Engineer: What surface of the target does the binder cover?

Analyst: A patch of beta strands and adjoining loops on the U6 snRNA-associated Sm-like protein LSm3, with a mix of hydrophobic, polar and charged side chains. The structures and outcomes are all computed, not measured.

Engineer: The target sequence is: MAQVERSSPAAAASTGPSPLGSVTEPFDLIRLSISERVYVKLRGDRELRGTLHAYDGHMNLILGDVEETIYVVDVNDESGSETVRVVKRQSEMLFVRGDSVILVSPPSST

The starting design, an 81-residue helical minibinder, is: NDLEEALKIDPKYLESPNIKKAFLKLILGKVAKRWKTASKKQKKSYIDYLKKLKEKYKDNFSKEELKEIDEVIEELEKDLQ

Predicted structure:
């Protein structure tokens, strides 16, 4: 690895290949997910599953064929018990603001 | 619905070329898909929608992208007749 002085401002990044790992920056994983299904965790107990069509450096996303899952907690006033309702929404196209994104990853489950 | 959501996108987000290209491609594709089963009234509303989209984001789209939108509008208007 020729990144001996990677803390240097102008020379922090190597222009050559990075054989030490297939993913050396957060956006390497996202770039590999273009045209693939992704899982996106949003602020506010919301999750998205969809096809990643585009992203930018601010984590703004364009998703297609999206399933949004929202978890809502309902509290019974008599018993004090809590139930979780799951609300699902579908969108053929969804723009996601980067400031709402907590995590973008390949689908972790089915 | 998602066509209405597209008109809510702040133009500043279309400064990203990747976002802009995907945005336009998906909208045009969605209109084309829905056109196949749309009523005449719905077809007119899709044409009006594309004109609104073009006007709202004309400063963000390239010359080539604006031409593509115009060509789609013209094709759809011709098909509607």

Each round alters the template, the best design so far. What does Lys30→Glu do?

Analyst: Binder Lys30, in helix 3, forms a salt bridge with target Glu92 and rests against Met93. The substitution is expected to hurt badly, and no reliable binding pose emerges. Placing an acid beside Glu92 probably turns attraction into repulsion.

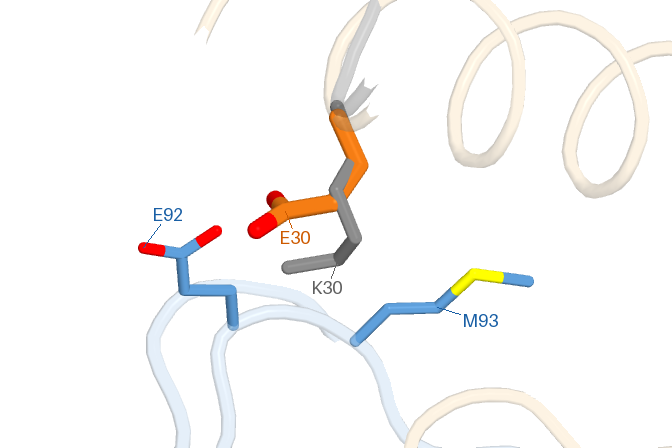
Lys30→Glu overlaid on the earlier pose, with the old side chain gray, the new one orange, and target Glu92 and Met93 blue. Here and below, any dashes link polar atoms that lie close in one sampled model; only those that persist from model to model count as bonds in the text.

Engineer: And Lys30→Ile, at the same contact with target Glu92 and Met93?

Analyst: It scores far below the template, again without a dependable pose. Isoleucine cannot form the salt bridge, and its shape may fit too poorly to compensate.

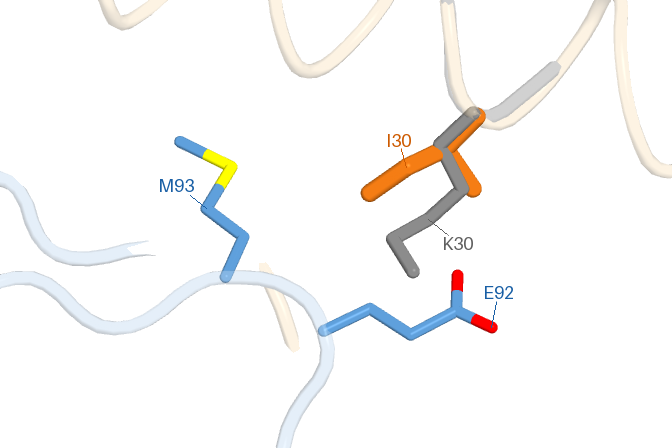
Lys30→Ile overlaid on the earlier pose, beside target Glu92 and Met93.

Engineer: What about Asp10→Pro?

Analyst: Asp10 sits in a binder loop and has no lasting contact with LSm3. Proline is expected to help, and it enters the template. It makes no steady contact either, so any benefit may come from stiffening the loop.

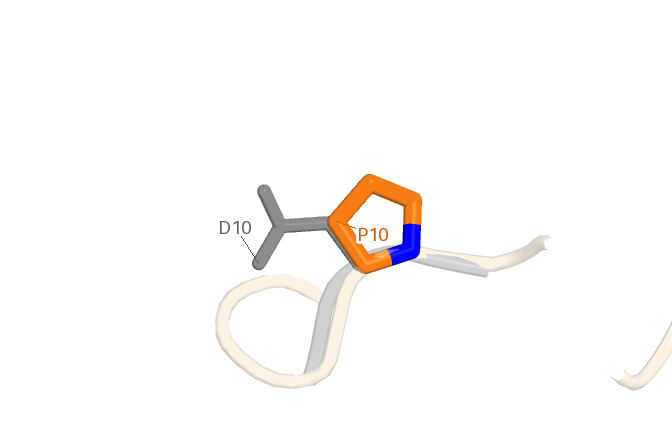
Asp10→Pro, with no target residue near enough to show.

Engineer: How does Tyr13→His fare?

Analyst: Binder Tyr13, in helix 2, lies against target Asn60 and Phe95 and hydrogen-bonds to Arg97. Histidine scores far below the template, and the binder's placement becomes uncertain. The smaller, more polar ring probably covers this patch poorly.

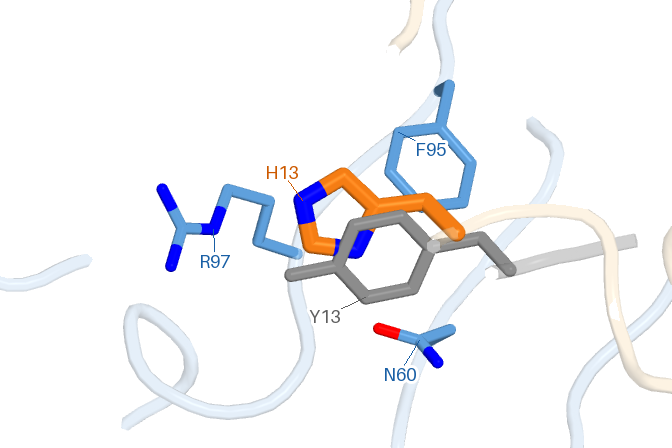
Tyr13→His with target Asn60, Phe95 and Arg97.

Engineer: What happens with Tyr57→Phe?

Analyst: Tyr57, in the binder's helix 4, has no stable contact with the target. Removing its hydroxyl is expected to hurt. Phenylalanine has no such contact either, so the interface doesn't explain the result.

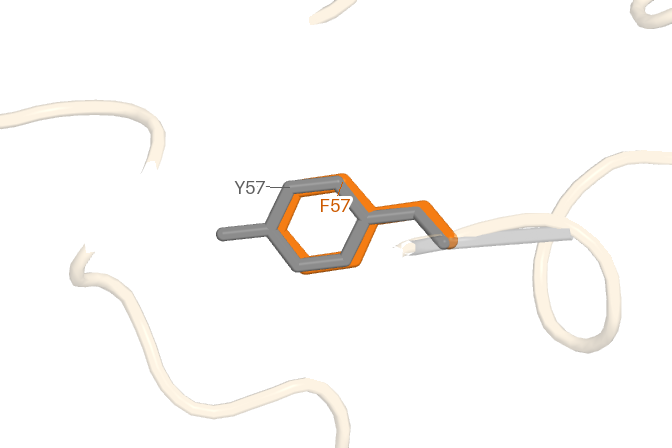
Tyr57→Phe, with no target residue in range.

Engineer: And Asn18→Arg?

Analyst: Binder Asn18, in helix 3, only grazes target Ala54 and Tyr55. Arginine scores below the template, even though it leans on Tyr55 and hydrogen-bonds to it. Holding a long, flexible side chain in place may cost more than those contacts return.

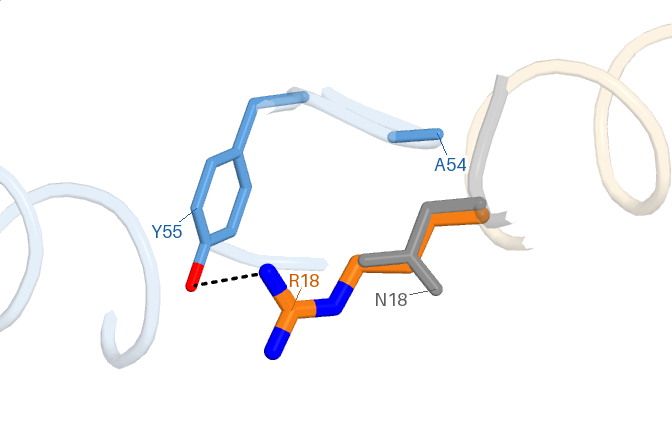
Asn18→Arg beside target Ala54 and Tyr55.

Engineer: What does the round with Phe23→Tyr show?

Analyst: Binder Phe23, also in helix 3, touches target Met93. The substitution is expected to hurt. Tyrosine keeps that contact, and binder Asp2 gains a hydrogen bond to the backbone of target Glu92, but the added hydroxyl may be awkward in nonpolar surroundings.

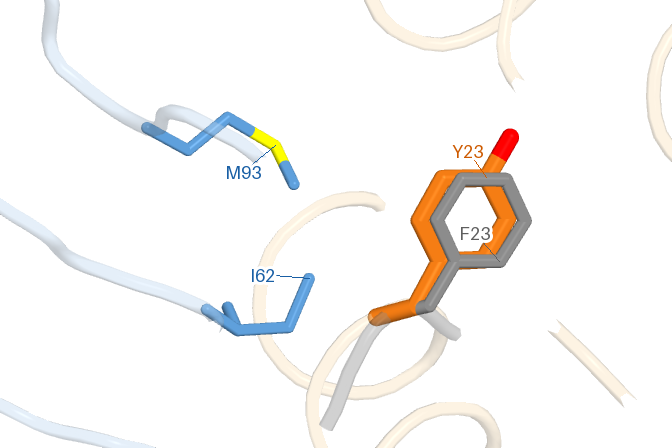
Phe23→Tyr with target Ile62 and Met93.

Engineer: How about Ile19→Leu?

Analyst: From helix 3, binder Ile19 nestles among target Ala54, Tyr55, Asp56, Asn60, Leu61 and Ile62. Leucine scores below the template. It touches the same residues, so the difference may lie in how snugly its differently branched side chain fits.

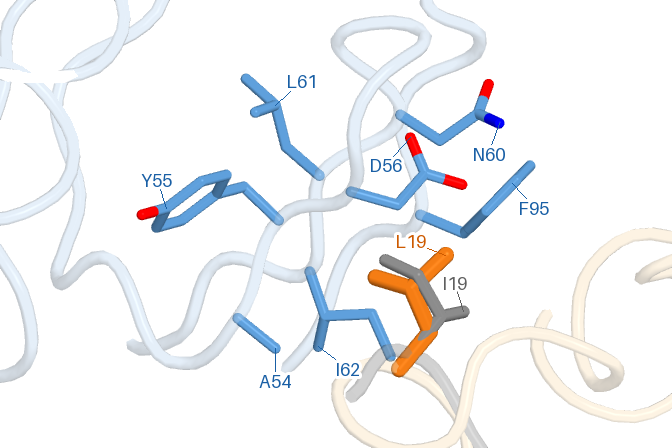
Ile19→Leu among target Ala54, Tyr55, Asp56, Asn60, Leu61, Ile62 and Phe95.

Engineer: And Ile9→Val?

Analyst: Ile9, in a binder loop, rests on target Phe95. Valine scores above the template and is carried forward with Pro10. It still meets Phe95, while binder Phe23 gains contact with target Ile62 and binder Asp2 hydrogen-bonds to the backbone of target Glu92. The shorter side chain may let the binder settle more closely.

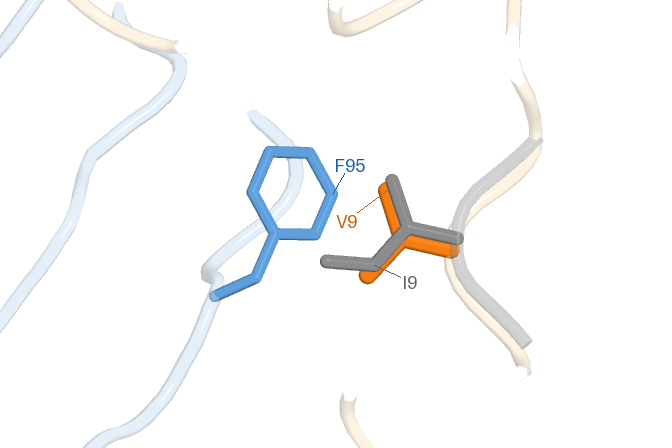
Ile9→Val beside target Phe95.

Engineer: What does Phe23→Pro do?

Analyst: Binder Phe23 now lies against target Ile62 and Met93. Proline is expected to hurt severely, leaving no trustworthy pose. It removes the aromatic ring and probably distorts helix 3, since it cannot donate a backbone hydrogen bond.

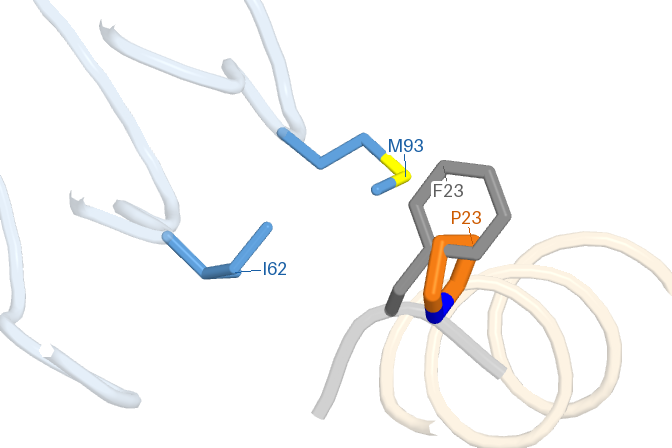
Phe23→Pro overlaid on the earlier pose, with target Ile62 and Met93.

Engineer: What about Tyr13→Trp, where the tyrosine touches target Asn60 and Phe95 and hydrogen-bonds to Arg97?

Analyst: That scores below the template. Tryptophan spreads over target Asn60, Phe95, Val96 and Arg97 without the hydrogen bond, and binder Ala6 and Phe23 also reach Phe95. However, binder Ile19 loses target Asn60 and Leu61, and binder Asp2 loses its hydrogen bond. The larger ring seems to shift the binder at its neighbors' expense.

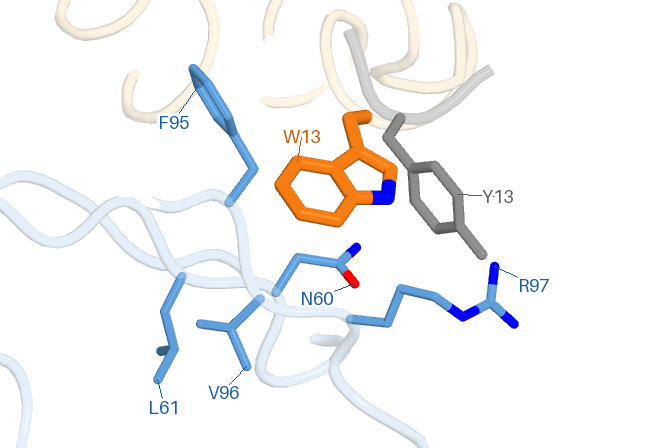
Tyr13→Trp with target Asn60, Leu61, Phe95, Val96 and Arg97.

Engineer: How does Leu26→Lys fare?

Analyst: Binder Leu26, in helix 3, sits against target His53 and Met93. Lysine scores far below the template, with no convincing pose. It would probably bury a charge in a largely nonpolar part of the interface.

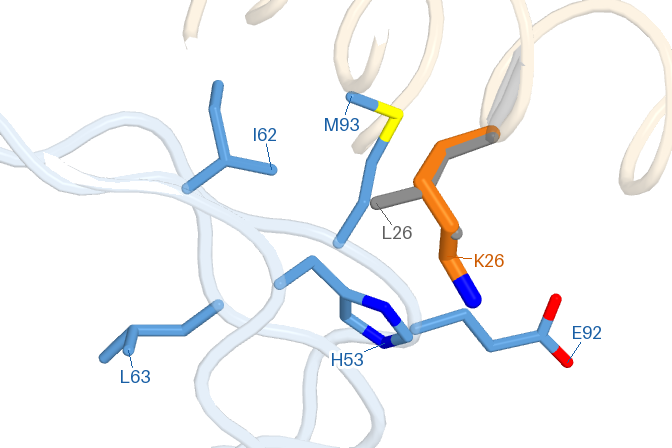
Leu26→Lys overlaid on the earlier pose, with target His53, Ile62, Leu63, Glu92 and Met93.

Engineer: And Tyr13→Gly, facing target Asn60, Phe95 and Arg97?

Analyst: It is expected to hurt greatly, and the binder can no longer be placed reliably. Glycine leaves no side chain to cover those residues and may also loosen helix 2.

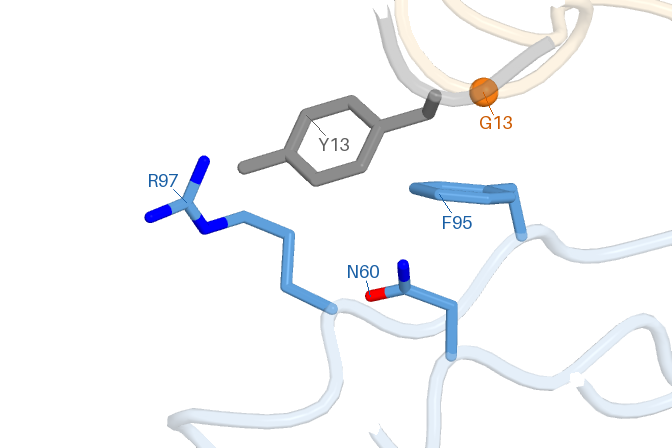
Tyr13→Gly with target Asn60, Phe95 and Arg97.

Engineer: What happens with Lys30→Val?

Analyst: In this template, binder Lys30 touches target Glu92 and Met93, with both a salt bridge to Glu92 and a hydrogen bond to its backbone. Valine is expected to help, and it joins Val9 and Pro10 in the template. It lies against both target residues, while binder Lys33 takes up a salt bridge with Glu92. Binder Ala6 also reaches target Met93, and binder Leu26 reaches target Ile62.

Engineer: Why would valine differ so much from isoleucine?

Analyst: The smaller side chain may fit where isoleucine crowds, with Lys33 supplying the charge. But isoleucine was tried before Val9 and Pro10 were present, so size and background can't be separated.

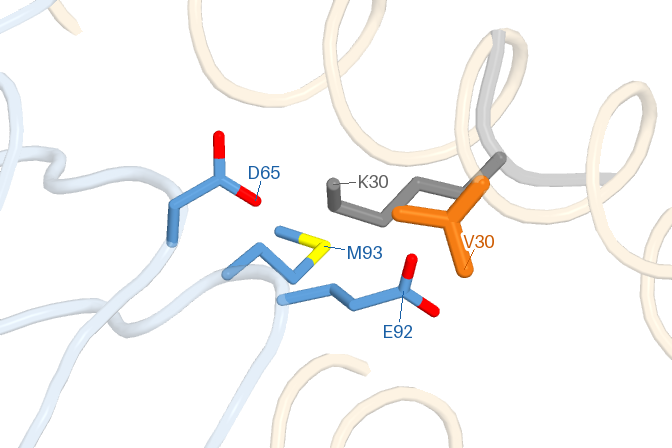
Lys30→Val with target Asp65, Glu92 and Met93.

Engineer: What about Lys20→Arg?

Analyst: Binder Lys20 is in helix 3 but makes no persistent contact with LSm3. Arginine scores about level with the template, so lysine stays. Binder Tyr13 loses its packing against target Arg97, while the new arginine keeps the charge and finds no steady partner, which may be why little changes.

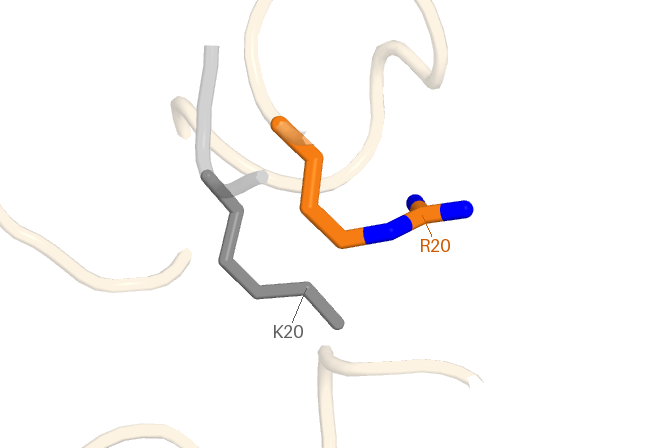
Lys20→Arg, with no target residue close enough to appear.

Engineer: And Ile27→Ala?

Analyst: Binder Ile27, in helix 3, presses on target Met93. Alanine scores far below the template and yields no reliable pose. Its lone methyl group probably leaves a gap in the hydrophobic cluster around Met93.

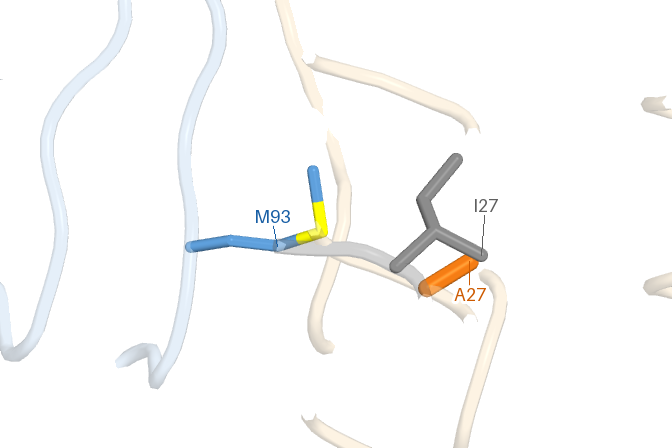
Ile27→Ala overlaid on the earlier pose, beside target Met93.

Engineer: Which design comes out best overall?

Analyst: The one carrying Ile9→Val, Asp10→Pro and Lys30→Val. It scores far above the starting design, and its interface is predicted with confidence. Its sequence is: NDLEEALKVPPKYLESPNIKKAFLKLILGVVAKRWKTASKKQKKSYIDYLKKLKEKYKDNFSKEELKEIDEVIEELEKDLQ

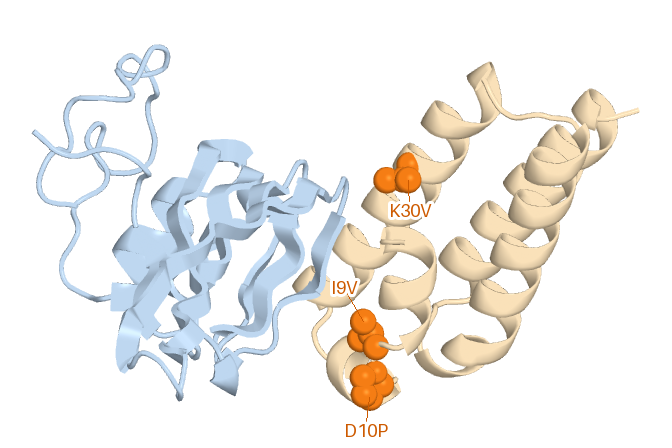
The whole final complex, with the target pale blue, the binder pale orange, and the side chains from Ile9→Val, Asp10→Pro and Lys30→Val as orange spheres.

Engineer: So what does this target want from a binder?

Analyst: The predictions favor a closely fitted hydrophobic face on helix 3. Binder Ile19 occupies the patch around target Tyr55 and Leu61, while binder Ala22, Phe23, Leu26 and Ile27 together cover target His53, Ile62 and Met93. Beside target Phe95, they favor valine over isoleucine at binder position 9, and tyrosine over histidine, tryptophan or glycine at 13. Proline suits loop position 10. Valine suits position 30 in this background, with binder Lys33 and Arg34 pairing with target Glu92.

They disfavor a charged lysine at binder position 26, an acid at 30, a hydroxyl or proline at 23, and a shortened side chain at 27. Even close relatives can fall short, as with leucine at 19, phenylalanine at 57 or, in the starting background, isoleucine at 30. Arginine at 18 and tryptophan at 13 both make new contacts yet score lower, so the predictions appear to reward fit more than added bulk.